Recognition of a helical surface on ClpS by a nanobody

A surface that mixes hydrocarbon side chains with carboxylates asks two things of a binder: to cover the nonpolar groups, and to leave each charge with either water or a polar partner. The target here, the ATP-dependent Clp protease adaptor ClpS from Planctomycetota, presented such a surface on its helices. All structures and binding outcomes described here came from computation, and none was measured.

Target sequence: MSDNAQKGSQQVDTRTEVAVATAPAPEQVEPRHLPQYRVILHNDDNNTFEHVILTIIQLTTLNETDAVQRTIEAHETGCALLLVTHKERAELYVEQFQSASLTVTIEPVE

Starting nanobody (VHH): QVQLQQSGGGLVQAGGSLRLSCAASGRTFLVLSMGWFRQAPGKEREFVGGIIWYNGRTTYADSVRGRFTISRDDAKATVYLQMNSLKPEDTAVYYCATRSQLEVPRSGEYYDIWGQGTQVTVSS

Structure prediction before any mutation:
Amino acid sequence: MSDNAQKGSQQVDTRTEVAVATAPAPEQVEPRHLPQYRVILHNDDNNTFEHVILTIIQLTTLNETDAVQRTIEAHETGCALLLVTHKERAELYVEQFQSASLTVTIEPVE
Amino acid sequence: QVQLQQSGGGLVQAGGSLRLSCAASGRTFLVLSMGWFRQAPGKEREFVGGIIWYNGRTTYADSVRGRFTISRDDAKATVYLQMNSLKPEDTAVYYCATRSQLEVPRSGEYYDIWGQGTQVTVSS
């Protein structure tokens, strides 16, 4: 038995089979961590730098220096990675930023 | 809110040097660029130079290029104007100004927060 935690789990099992002969059954291993998603802020021309910076500080654990850096990066390159987290929290970030009129997307790390 | 406090002016003979300081306080992480301006008696305010905070890139008016240098101290949230080889024509009240943008416009109308001004007098 192994720790597969996460959250939501599901699945699996295996057991394949029946065919449990006298040989040891294959082991089903639960991942030690939830699948990871990147939370990505996108540039926009409608919001001030101040609004973007303060919103990042309010909604995430990024400090002032990092919030400024991500805001500048999004402006200069089109987008900036804010953080990596599990799916459900990443989806909540999308909704929270959308409520502040900012565009955030998520994508799986793998 | 951001406030700017200036210091460092005074009287100096031609050929001398002065360093002006402009210290930001309050929400200093919103200071993204800083401009220096000056206004001589009877003249319009003119751009001297400026700096973009995060990368330290500077720009200067032609009249001071090579003689004035702008630098920053991140820990003190302070910008400096080092003025060398001063001329009587540099006599003016010097102002720093900041904005929450990555450009350093040469027109003062684009800056929202201003320091109180520091007199620099260069005698012949």

Residues are numbered sequentially along each chain, without an antibody numbering scheme. In the starting complex, Phe29 of the binder's first recognition loop, CDR1, lay against target Ile53, Leu54, Ile57, Glu64 and Val68. In the same loop, Leu30 met target Glu50 and Ile53, and Leu32 met target Phe49. Tyr54 of CDR2 rested on target Ile72 and hydrogen-bonded to Glu76, while Leu102 of CDR3 contacted target Phe49, Ile72 and His75. This design was the first running best, and every swap was made in the binder.

1. The variant combining Phe29Met, Tyr54Ala and Leu102Tyr was predicted to bind far more weakly than the running best. It could not be placed reliably on the target, so its contacts were unknown. The swaps removed an aromatic ring from CDR1, deleted the hydrogen-bond partner of target Glu76 and enlarged a contact residue in CDR3. Any of these could have contributed.

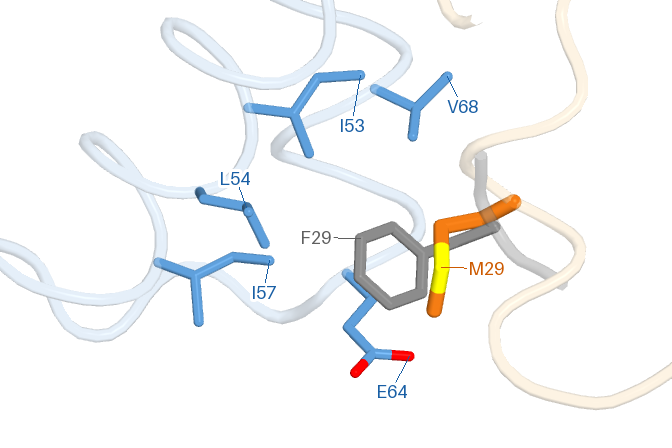
Phe29Met beside target Ile53, Leu54, Ile57, Glu64 and Val68, with the old side chain gray, the new one orange and target residues blue. These views use one predicted model apiece and draw its polar contacts as dashes; the text goes by what most predictions agree on, which may be fewer bonds.

2. Arg27Val in CDR1 with Ser100Asn in CDR3 gave much weaker predicted binding. Arg27 had grazed target Leu54, whereas valine made no lasting contact. Asn100 kept the serine's light touch on target Phe49 and also brushed Glu50. Such marginal changes did not explain so large a loss.

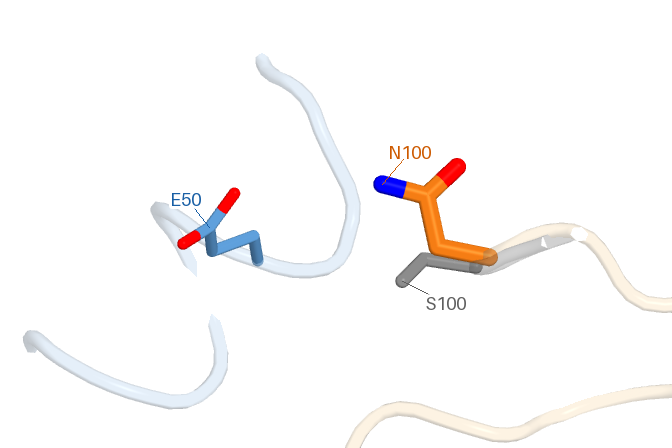
Ser100Asn with target Glu50.

3. With Arg27Ile alone, the nanobody was predicted to bind more weakly. Only a glancing contact with target Leu54 disappeared. Arginine's positive charge may have been useful near this glutamate-bearing surface, since electrostatic attraction does not require close packing.

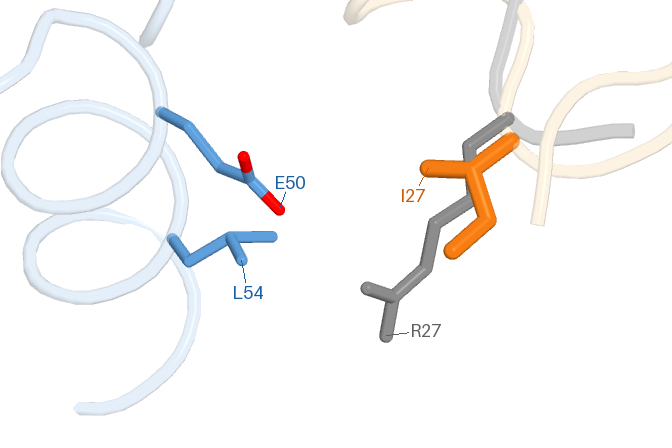
Arg27Ile with target Glu50 and Leu54.

4. The Gln101Glu variant, altered in CDR3, was predicted to bind more tightly and became the running best. Glutamine had skimmed target Phe49, and glutamate skimmed both Phe49 and the adjacent loop residue Thr48. The side chains are nearly identical in shape, so the gain probably arose from charge or hydrogen-bonding preference, although these faint contacts did not establish how. Evidently the model tolerated an added negative charge here despite the target's own.

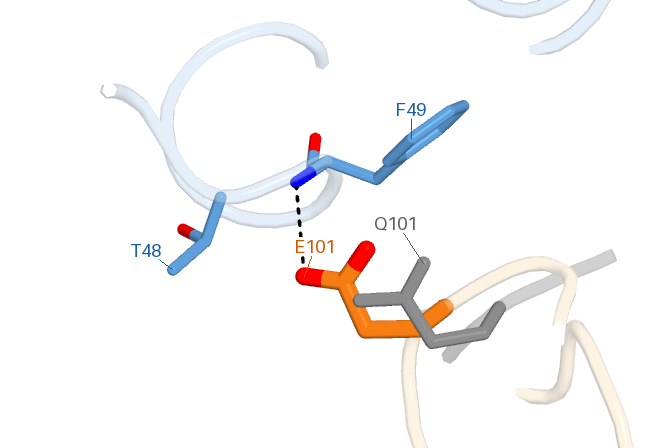
Gln101Glu with target Thr48 and Phe49.

5. Pairing Phe29Tyr with Leu30Phe weakened predicted binding greatly. Tyr29 still lay against target Ile53, Ile57 and Glu64 but lost Leu54 and Val68. Phe30 kept the leucine's contacts with target Glu50 and Ile53 and added Leu54. The new hydroxyl may have been awkward on a nonpolar patch, or the bulkier neighbor may have displaced the ring.

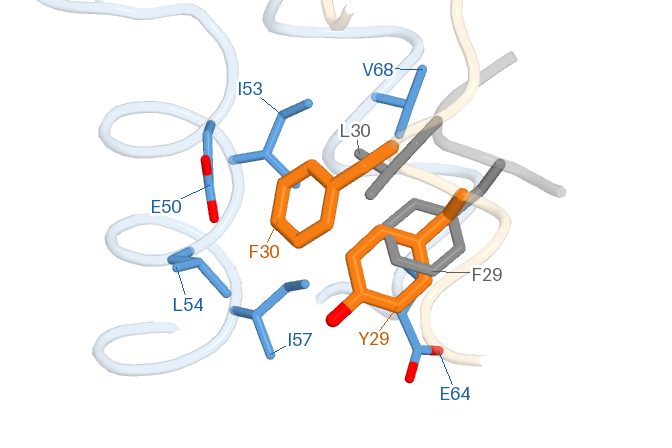
Phe29Tyr and Leu30Phe with target Glu50, Ile53, Leu54, Ile57, Glu64 and Val68.

6. A variant carrying Met34Val and Tyr54His was predicted to bind more tightly, and both swaps joined Glu101 in the running best. Position 34 in CDR1 made no persistent target contact before or after. His54 preserved the contact with target Ile72 and the hydrogen bond to Glu76, though it no longer packed against that glutamate as tyrosine had in the preceding design. Histidine offers a hydrogen-bond donor on a smaller ring, but the gain could equally have come from an indirect effect of Val34 on loop shape.

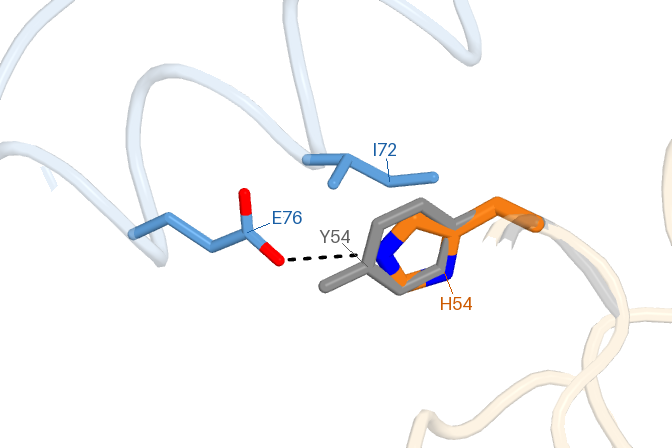
Tyr54His with target Ile72 and Glu76.

7. Leu30Arg, Leu32Val and Ser100Trp together led to far weaker predicted binding, and no dependable bound arrangement emerged. The leucines had covered target Phe49, Glu50 and Ile53, while Ser100 sat at the fringe of Phe49 and Glu50. A charge beside Ile53, a shorter reach toward Phe49 and crowding by tryptophan were all plausible causes.

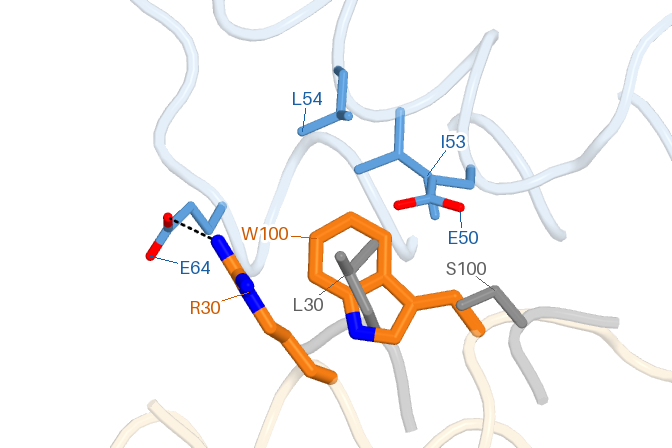
Ser100Trp and Leu30Arg with target Glu50, Ile53, Leu54 and Glu64.

8. Leu102Ile left predicted binding about the same and was not retained. Isoleucine stayed against target Phe49 and His75 but no longer reached Ile72. This suggested that an aliphatic residue here could give up Ile72 at little cost.

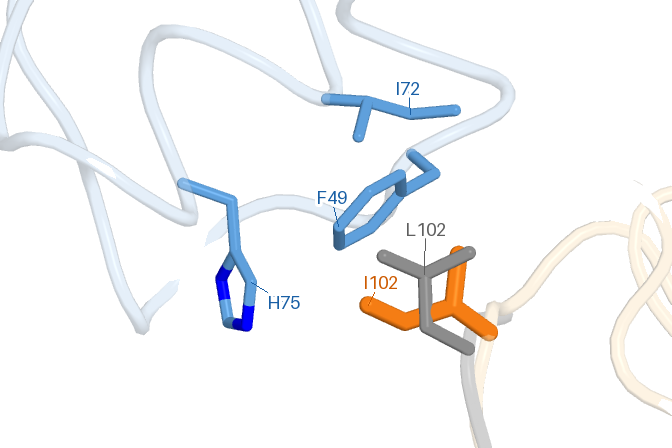
Leu102Ile with target Phe49, Ile72 and His75.

9. The Leu102Gln variant was predicted to bind far more weakly. Glutamine maintained contact with target Phe49 and Ile72 and lost His75. The likely penalty lay in holding an amide against nonpolar side chains, where it would shed water without gaining replacement hydrogen bonds.

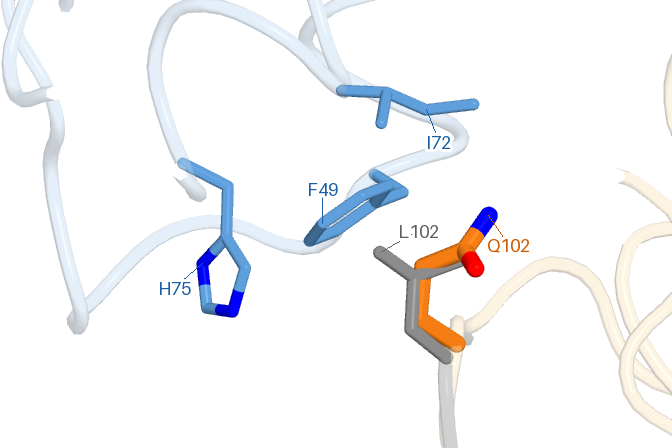
Leu102Gln with target Phe49, Ile72 and His75.

10. With Leu102Pro, Gly108Pro and Tyr110Arg, all in CDR3, the nanobody was predicted to bind more tightly, and this variant became the running best. Pro102 kept only target Phe49 among the leucine's partners, and positions 108 and 110 had no stable target contact in either design. Added packing at these positions therefore did not account for the gain. The prolines may have stiffened the loop in a suitable shape, or the arginine may have supplied favorable charge, but no swap could be credited individually.

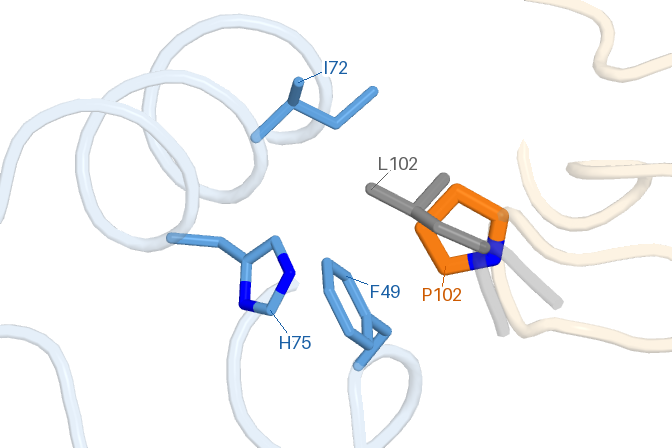
Leu102Pro with target Phe49, Ile72 and His75.

11. Predicted binding fell sharply with Phe29Thr and Leu32Met. Thr29 exchanged the ring's broad packing for a hydrogen bond to target Glu64, and binder Leu30 came away from target Glu50 and Ile53. Met32 reached target Val68 as well as Phe49. Elsewhere, binder Arg27 formed a salt bridge with target Glu64, His54 settled against target Glu76, and Glu101 hydrogen-bonded to the backbone of target Phe49. These additions apparently could not repay the lost nonpolar burial.

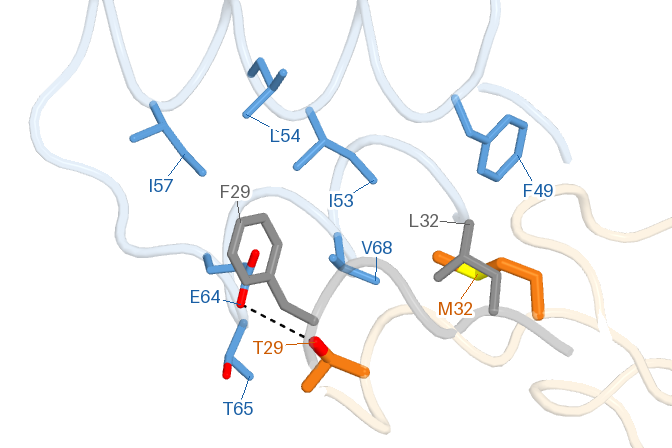
Phe29Thr and Leu32Met with target Phe49, Ile53, Leu54, Ile57, Glu64, Thr65 and Val68.

12. The variant with Arg27Lys and Ser100Asn was predicted to bind more weakly. Lysine lost the arginine's slight contact with target Leu54, and Asn100 pressed on target Glu50 where serine had only brushed Phe49 and Glu50. Because charge was conserved, the loss pointed to arginine's particular shape, asparagine's larger amide side chain, or both.

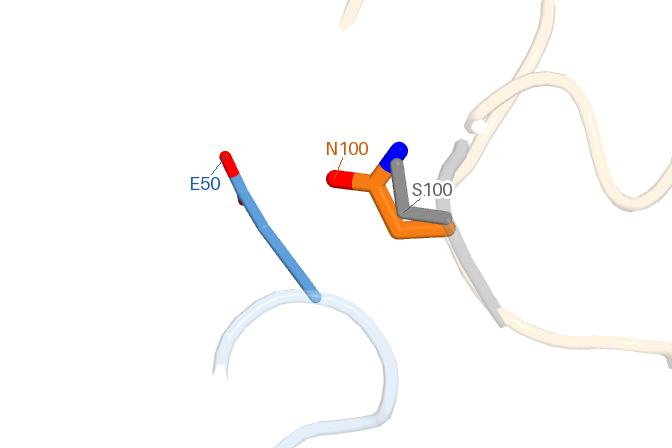
Ser100Asn beside target Glu50.

13. Combining Arg27Met with Phe29Asn made predicted binding much weaker. Met27 lay more firmly on target Leu54 than arginine had, but Asn29 retained only Glu64 and gave up Ile53, Leu54, Ile57 and Val68. The hydrogen bond from binder His54 to target Glu76 also vanished. As with threonine, a small polar residue seemed a poor substitute for the phenyl ring, though neither was tested alone.

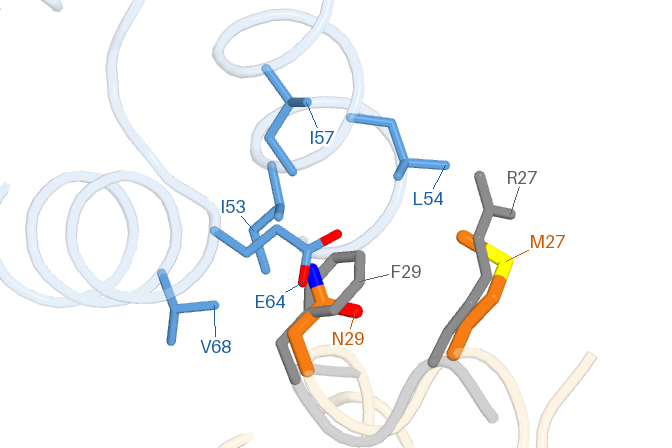
Phe29Asn and Arg27Met with target Ile53, Leu54, Ile57, Glu64 and Val68.

14. A variant bearing Phe29Lys, Leu30Trp and Leu32Trp was predicted to bind far more weakly. Its position on the target was uncertain. Lysine could in principle pair with target Glu64, but it brought a charge to where phenylalanine had covered mostly hydrocarbon. The tryptophans may also have been too large for the leucines' places against target Phe49, Glu50 and Ile53.

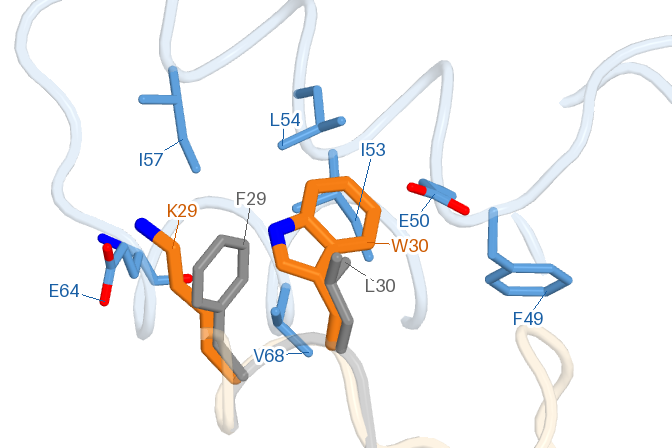
Phe29Lys and Leu30Trp, laid onto the earlier design's pose, with target Phe49, Glu50, Ile53, Leu54, Ile57, Glu64 and Val68.

15. Ser107Arg with Asp112Ser produced no appreciable change in predicted binding, and the running best stood. Neither CDR3 position engaged the target consistently before or after. Both swaps made the binder more positive, so overall charge by itself appeared to offer little.

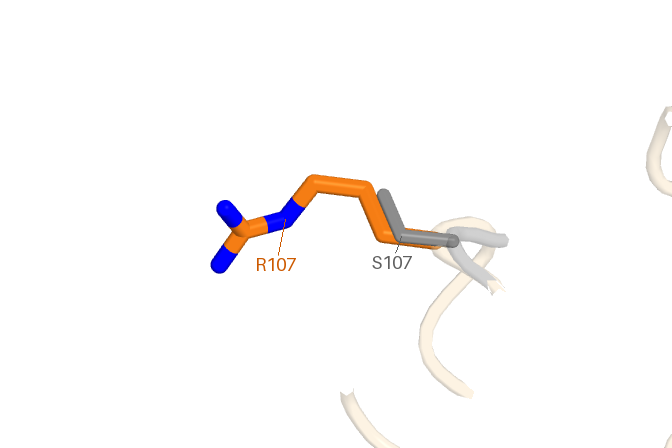
Ser107Arg, with no target residue near enough to be drawn.

16. With Ser100Ala and Pro102Lys, the nanobody was predicted to bind far more weakly. Ala100 leaned on target Glu50 in place of serine's light contacts, Lys102 met target His75 as well as Phe49, and binder Glu101 gained a hydrogen bond to the Phe49 backbone. The cost of partly burying lysine's charge may have outweighed these gains, in keeping with the glutamine result, although the alanine could have shared responsibility.

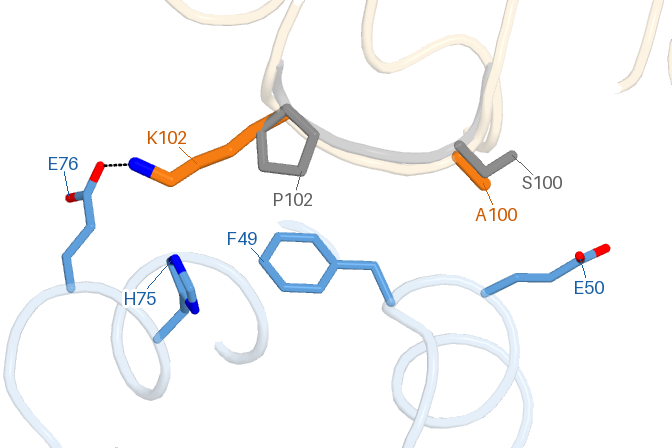
Pro102Lys and Ser100Ala with target Phe49, Glu50, His75 and Glu76.

17. His54Asn together with Ser100Pro weakened predicted binding. Asn54 remained against target Ile72 but lacked the hydrogen bond to Glu76, while Pro100 grazed target Phe49 and Glu50 much as serine had. The binder also shifted on the target. Either the missing bond or proline's constraint on the backbone could have underlain the loss.

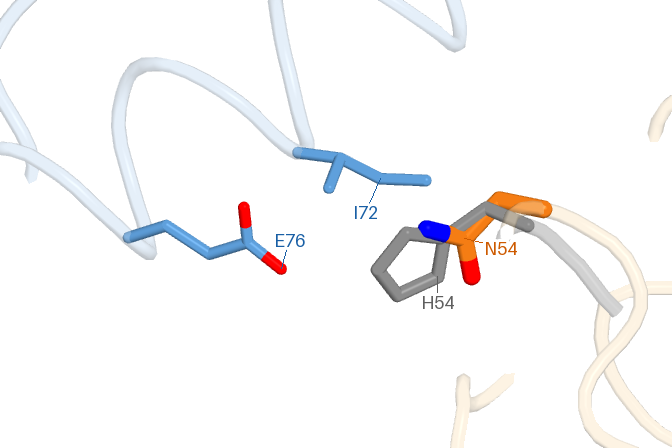
His54Asn with target Ile72 and Glu76.

The best design overall was variant 10, which carried Met34Val, Tyr54His, Gln101Glu, Leu102Pro, Gly108Pro and Tyr110Arg. It was predicted to bind far more tightly than the starting nanobody, and its interface was modelled with confidence.

Final sequence: QVQLQQSGGGLVQAGGSLRLSCAASGRTFLVLSVGWFRQAPGKEREFVGGIIWHNGRTTYADSVRGRFTISRDDAKATVYLQMNSLKPEDTAVYYCATRSEPEVPRSPERYDIWGQGTQVTVSS

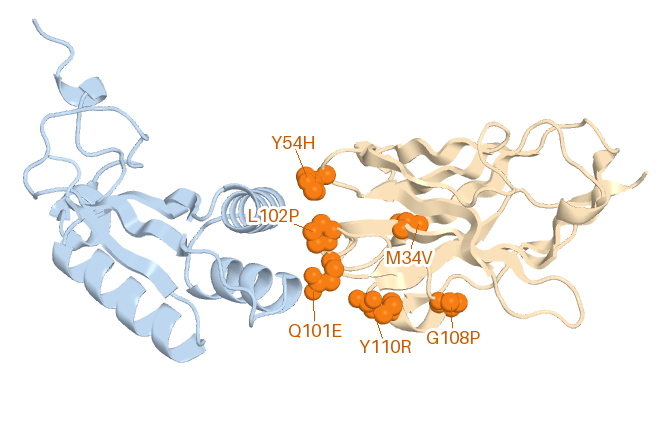
The whole final complex, with the target pale blue, the binder pale orange and side chains that differ from the start as orange spheres.

The predictions favored a binder with a nonpolar CDR1 face: Phe29 on target Ile53, Leu54, Ile57, Glu64 and Val68, Leu30 on target Glu50 and Ile53, and Leu32 on target Phe49. Every variant that altered this group fared much worse, although each carried several swaps. At binder position 54, they favored a ring able to rest on target Ile72 and hydrogen-bond to Glu76, as histidine did. Around target Phe49, they favored glutamate at binder position 101 and a compact nonpolar residue at 102, where leucine and isoleucine were comparable and proline belonged to the best design. Binder Arg27 and Ser100 were best left in place despite their slight contacts, while any benefit from Val34, Pro108 or Arg110 was presumably indirect. The predictions argued against polar or charged residues at positions 29 and 102, bulky aromatics at 30 and 32, and trading nonpolar coverage for extra hydrogen bonds or salt bridges.